How does a small helical protein grip a surface where greasy side chains sit right beside charged ones? That is the problem posed by this site on a YHS domain protein from Paracoccaceae, where loops and helices mix aromatic rings, exposed backbone and charges of both signs.

The target sequence: MTLTRRSFTTLAVASFAMPAFAATEPRWFNAGDDLATSGRDVVAYFSLGNEDGVMGSDAHSTEHKGTIFHFANAENLATFKADPDKYAPRFGGYCAFAMSKGYFAPGDPDAWTVHEGALYLNASKAIRARWALRRASHIASGDTNWMNHFPGER

The starting design, an 88-residue minibinder: MSEEEKRAMARRIIRKYARKLRRLARENRVTVTRREMRRAMRFIYIIDLDNDGLTDEELADDVREGFERYAKYILIRAAKRKRAAAAQ

A model of the two together, with the target as the first chain:
Amino acid sequence: MTLTRRSFTTLAVASFAMPAFAATEPRWFNAGDDLATSGRDVVAYFSLGNEDGVMGSDAHSTEHKGTIFHFANAENLATFKADPDKYAPRFGGYCAFAMSKGYFAPGDPDAWTVHEGALYLNASKAIRARWALRRASHIASGDTNWMNHFPGER
Amino acid sequence: MSEEEKRAMARRIIRKYARKLRRLARENRVTVTRREMRRAMRFIYIIDLDNDGLTDEELADDVREGFERYAKYILIRAAKRKRAAAAQ
């Protein structure tokens, strides 16, 4: 028998909100290597089912808004160059769940979702599942919070 | 559950994972900054508080996985800082 204790825990989240500051985090999440999505091909996500991301290579590479993107082939590189903002991860590749709360957390390149033509990452596959329960609400809050940190950015 | 009880439970979870991150840093011979520690613990806190409808077991699993992923990136960045400093 499991007693649930969760119904009141989430009510306190707002009490820890920090004042907004000018963006002190990089525009893009990376593991300290200036490489988006840890080298996964961001275009490839749009044709994957539920597998992990596809690694790109430096043979098919471009820079967009100050970070490097790798692609698995020349076709995906060309696709990205034609519309980079379509394929680049939303919220700079930071966790979409954390951004819905106004915070920066790592985005795991294998905890991805393509929804309504946009790529989102989460800190883990478990957090992705939690985020998906209220996806539209989390996206709306994330968009507002992202705009507050990076006005005029996608 | 009262607000005081919620805060006490949250502090207990935060202490547990803060100790774990410090232990991981020692094992990997790297230093975690105060900013990195605060951000990781804040993320754990929001996972714990924004998971209504989960069983205690499911919530514990979500918190654990969120910590493990965040800690992974903290340790990778810390190792890169250490290598960069050694190359000076």

All structures and binding outcomes here are computed predictions, not measurements. The binder meets the target mainly through its second and third helices. Each design is built from, and compared with, the best so far, called the reference, and every substitution is in the binder.

## An isomer at position 47

What happens with I47->L, where the helix 2 isoleucine rests against the target's I127? The design is predicted to bind better and becomes the reference.

Leucine keeps that contact, adds the target's F97 and makes a backbone hydrogen bond to its R130. As the pose shifts, binder D52 and L54 also reach R130, while binder D50 leaves F97. Leucine branches farther from the backbone, which may suit this hydrophobic patch.

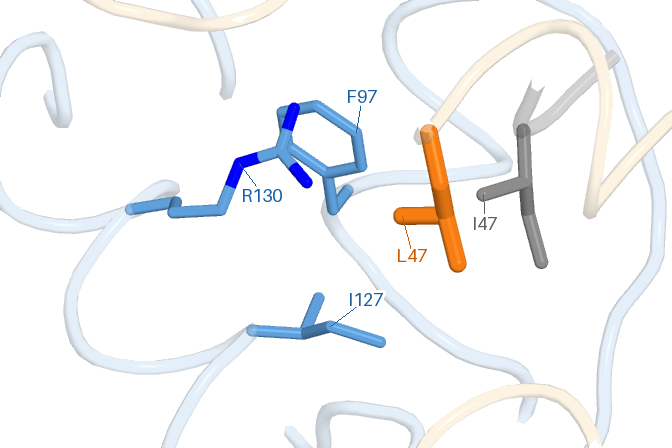
I47->L, with the old side chain in gray, the new one in orange, and target residues F97, I127 and R130 in blue. These views use one predicted model apiece and draw its polar contacts as dashes; only those that persist from model to model count as bonds in the text.

## Tyrosine and proline

How does I14->Y + Y73->P fare? I14, in helix 1, has no lasting target contact, while Y73, in helix 3, lies against the target's F29, A31 and P106.

Predicted binding is far worse, and no reliable pose emerges. Proline may disrupt helix 3, though the new tyrosine could also disturb the fold.

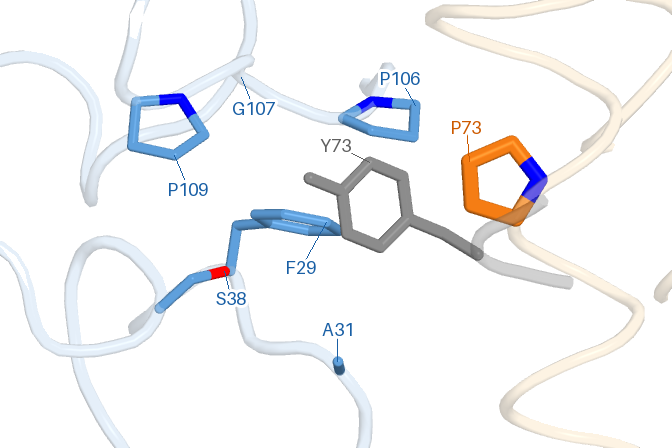
Y73->P, laid onto the reference's pose, near target F29, A31 and P106.

## Tryptophan and asparagine

What about I14->W + R38->N, which also replaces a helix 2 arginine touching the target's A12 and S15? This design is predicted to bind much worse.

W14 finds no steady partner, and N38 only grazes the target's Y103. A bulky ring at 14 may upset the binder's own packing, but neither substitution is tested alone.

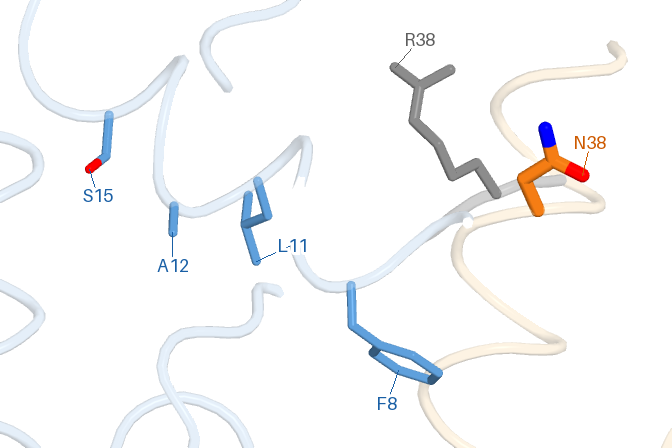
R38->N beside target F8, L11, A12 and S15.

## Along helix 1

Does A10->I + R12->K matter, given that neither original residue steadily touches the target? Predicted binding is essentially unchanged. Both replacements also stay off the interface, which probably explains it.

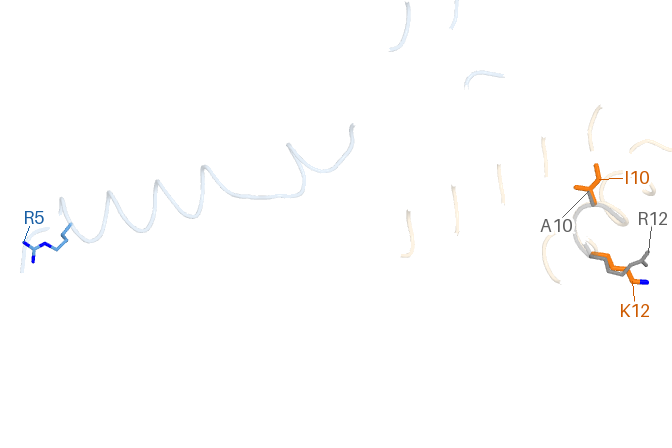
A10->I + R12->K, shown with target R5.

## A charge at position 47

What does A10->T + L47->R do? A10 is off the interface, whereas L47 sits against the target's F97 and I127.

The pair is predicted to bind far worse, with no dependable pose. The likelier cause is arginine, which would bring a positive charge onto a greasy patch beside the target's R130.

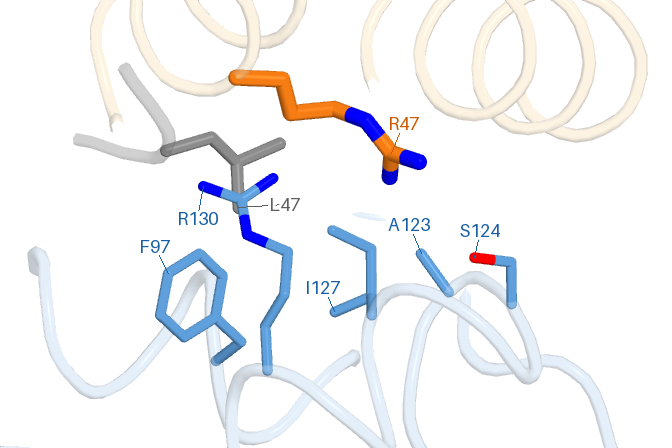
L47->R among target F97, I127 and R130.

## Histidine and phenylalanine

R38 touches the target's A12 and S15, while binder Y70 covers target A105 and P106 and hydrogen-bonds to the F104 backbone. What follows from R38->H + Y70->F?

The design is predicted to bind about as well as the reference. H38 loses steady contact, F70 keeps the packing without the hydrogen bond, and binder K80 gains a bond to the target's G32 backbone. At 70, the ring seems to matter more than the hydroxyl.

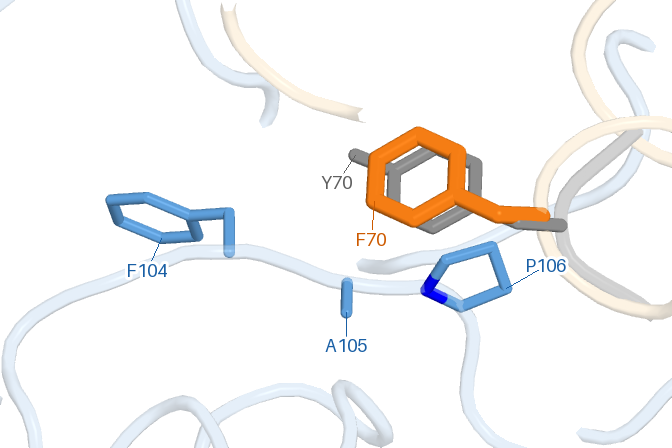
Y70->F next to target F104, A105 and P106.

## Moving an aromatic ring

How does the interface respond to F43->I + D50->F? F43, in helix 2, nestles among the target's C95, A98, A105, A123 and I127. The binder's loop residue D50 forms a salt bridge with target K101 and a backbone hydrogen bond to target R130.

Modeled binding is much worse, and the binder cannot be placed with confidence. Isoleucine may underfill the ring's pocket, the lost charge pair may be costly, or both.

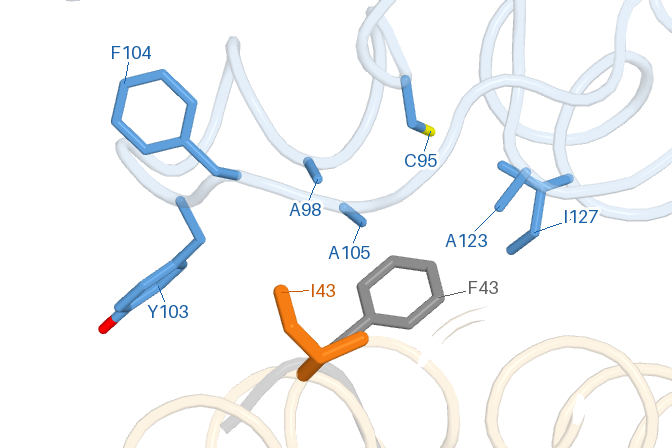
F43->I surrounded by target C95, A98, A105, A123 and I127.

## Two arginines on helix 3

What comes of R69->N + R77->E, when R69 pairs with the target's D108 and R77 touches its N30 backbone and A31? Predicted binding holds level.

N69 hydrogen-bonds to the target backbone at P106 and A123, E77 merely brushes the surface, and binder E65 and K80 lose some packing. The new bonds may offset the losses.

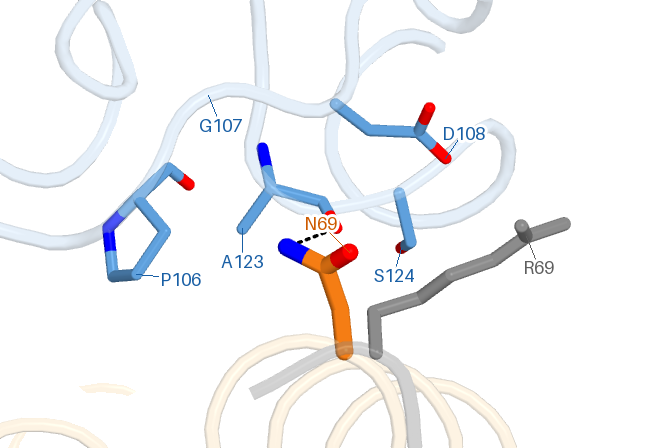
R69->N near target P106, D108 and A123.

## Rings at 47 and 65

Where does L47->Y + E65->H lead? The leucine contacts the target's F97 and I127, and the helix 3 glutamate meets its S124.

This design is predicted to bind far worse and yields no trustworthy pose. Tyrosine may be too large or polar for leucine's spot, although histidine could share the blame.

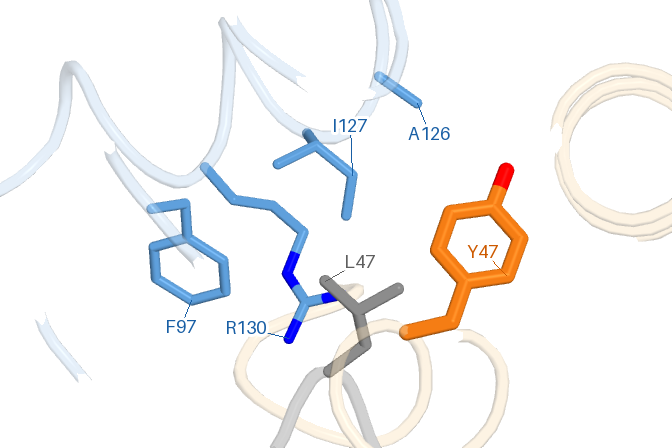
L47->Y with target F97, A126, I127 and R130.

## Histidine at position 35

R35, in helix 2, touches the target's T24 and forms a salt bridge with its E25. Does R35->H change anything?

Very little, according to the prediction. Histidine hydrogen-bonds to the same glutamate, so a shorter polar side chain apparently suffices.

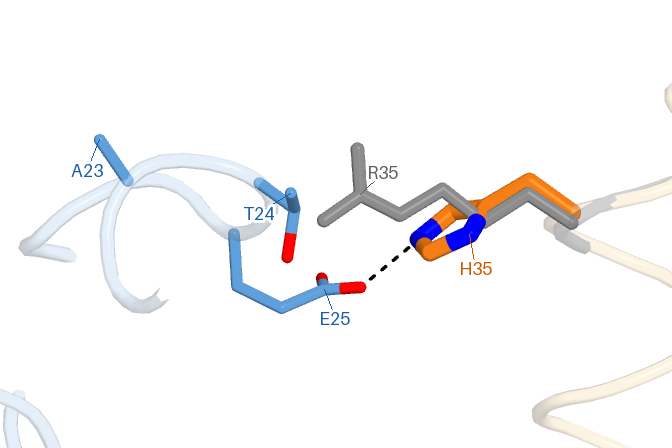
R35->H beside target A23, T24 and E25.

## Smaller side chains

What is the effect of D48->A + Y73->V? D48, in helix 2, has no steady target partner, and Y73 covers the target's F29, A31 and P106.

The design is predicted to bind better, so both substitutions join L47 in the reference. Valine retains F29 and P106, while A48 stays off the target. The pose shifts: binder D50 regains target F97 and binder R69 leans on target D108, but binder D52 loses its salt bridges to target R130 and R134. A compact side chain at 73 may let the binder settle differently, or alanine may stabilize helix 2.

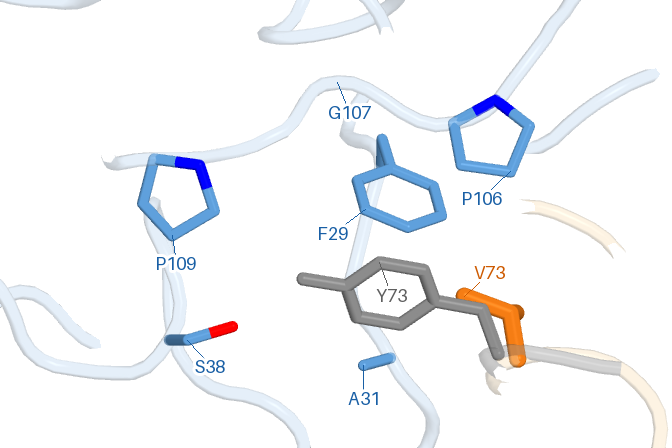
Y73->V against target F29, A31 and P106.

## Lysine and serine

How about Y45->K + R69->S? Y45, in helix 2, makes no lasting contact, while R69 now lies along the target's P106, D108 and A123.

The result is a predicted tie. Serine bonds to the A123 backbone, and in a shifted pose binder K80 pairs with target D34 as binder F43 leaves target C95. These changes may roughly cancel.

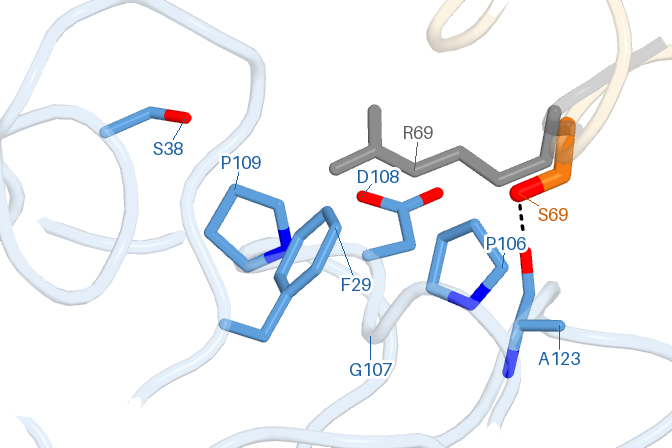
R69->S near target P106, D108 and A123.

## Leucine at position 22

Does R22->L make a difference at a helix 1 position with no regular target contact? Expected binding stays about the same. Leucine reaches the target's F8, but this contact outside the main site seems to add little.

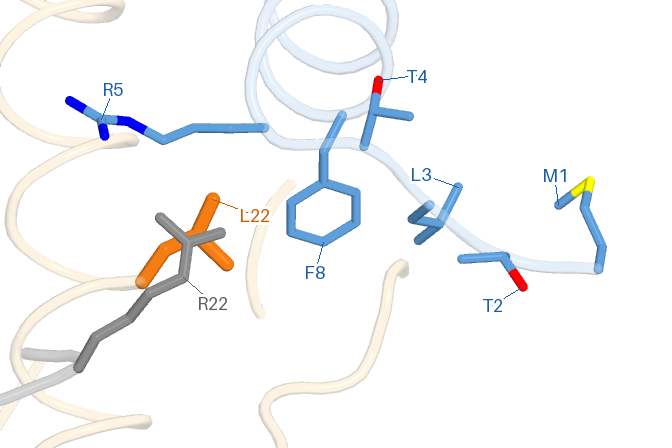
R22->L with target L3, R5 and F8.

## One base for another

K80, in helix 3, hydrogen-bonds to the target's G32 backbone. What does K80->R bring?

It is predicted to bind much like the reference. Arginine bonds to the target's A31 backbone, touches its G32 and forms a salt bridge with its D33. The added contacts do not explain the flat result.

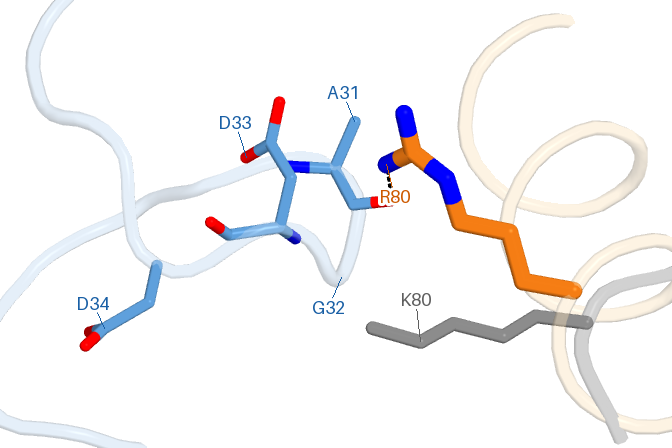
K80->R alongside target A31, G32, D33 and D34.

## Arginines 22 and 42

What happens under R22->K + R42->A, with R22 off the interface and R42, in helix 2, leaning on the target's Y103? Predicted binding hardly moves.

K22 finds no steady partner, and alanine still touches Y103, suggesting that the long charged side chain at 42 is dispensable.

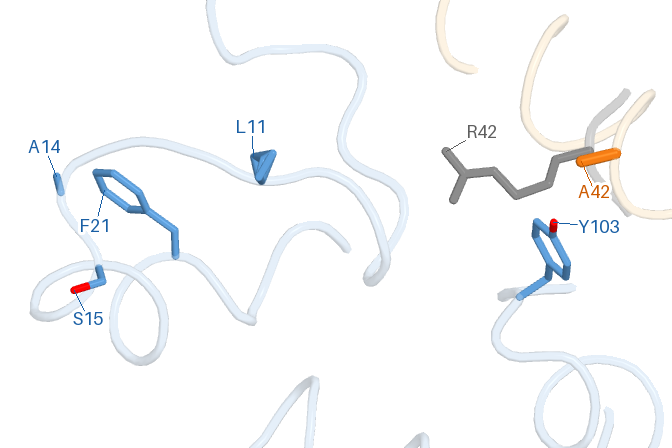
R42->A near target S15, F21 and Y103.

## Neighboring aspartates

How does helix 3 take D61->T + D62->I? D61 has no stable contact, while D62 rests on the target's A126 and R130 and forms a salt bridge with the latter.

This design is predicted to bind better and becomes the reference. I62 keeps both packing contacts without the charge, T61 skims A126, and binder D50 loses its packing against target K101. Isoleucine may suit the alanine and the arginine's hydrocarbon stem, and removing adjacent acids may steady the helix. Neither substitution can be credited alone.

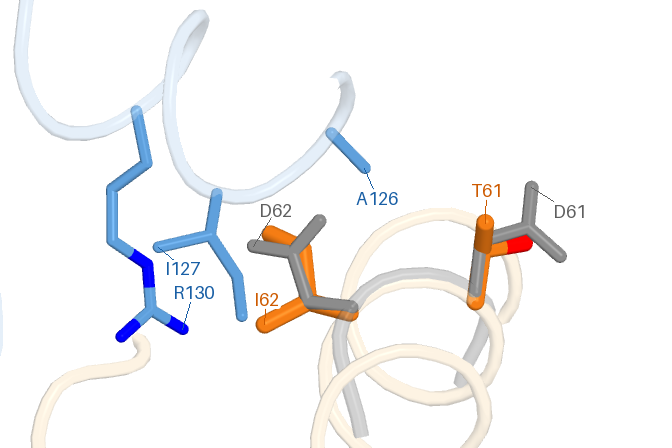
D61->T + D62->I beside target A126, I127 and R130.

## Positions 39 and 70

R39, in helix 2, pairs with the target's E25 and bonds to its A23 backbone, while binder Y70 rests on target A105 and P106. What does R39->H + Y70->F do?

Binding is predicted to be comparable, so the reference stands. Histidine scarcely reaches E25, and phenylalanine preserves the ring's contacts. The salt bridge from 39 may be expendable, perhaps because binder R35 can engage the same glutamate.

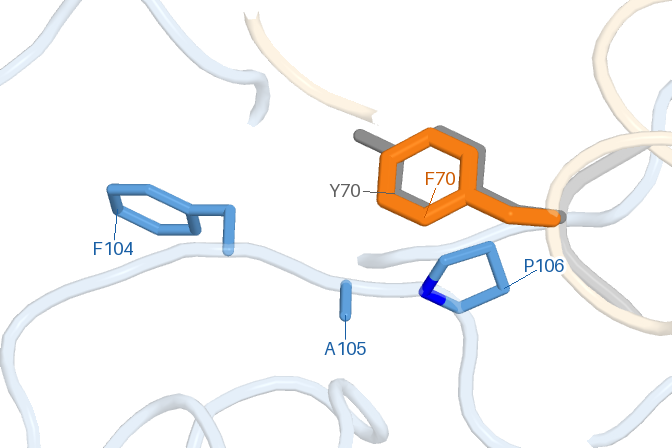
Y70->F with target F104, A105 and P106.

## What this target wants

The best design carries I47->L + D48->A + D61->T + D62->I + Y73->V. It is predicted to bind far better than the start, with a confidently modeled interface.

Its sequence: MSEEEKRAMARRIIRKYARKLRRLARENRVTVTRREMRRAMRFIYILALDNDGLTDEELATIVREGFERYAKVILIRAAKRKRAAAAQ

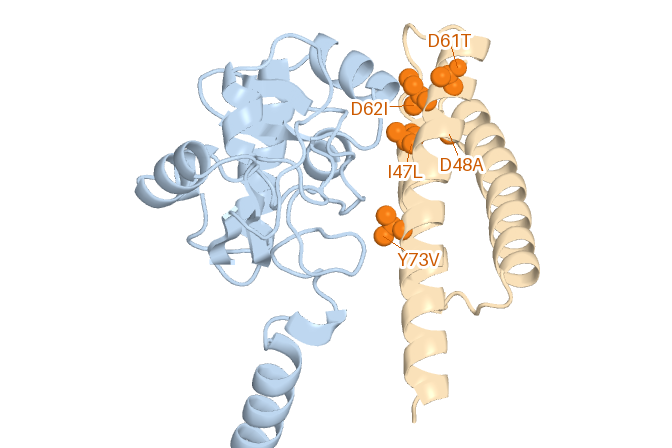
The final complex, with the target in pale blue, the binder in pale orange and side chains that differ from the start as orange spheres.

The predictions favor a hydrophobic center with well-fitted side chains. On the binder's helix 2, that means an aromatic F43 among target C95, A98, A105 and A123, an aliphatic I46 against target K101 and Y103, and leucine at 47 against target F97 and I127. On helix 3, it means a tyrosine or phenylalanine ring at 70 over target A105 and P106. Aliphatic residues at 62 and 73 also appear suitable, though each arrives with a second substitution.

Around this center, binder D50 pairs with target K101, while positions 35, 39, 42, 69, 77 and 80 accept the replacements tried with little predicted change. Extra salt bridges at the rim bring no clear gain.

The predictions disfavor designs with arginine or tyrosine at 47, proline at 73, a large aromatic at 14, or the joint loss of F43 and D50. Those warnings all come from paired substitutions, but together they suggest keeping the binder's helices intact and its central side chains nonpolar and matched to the space available.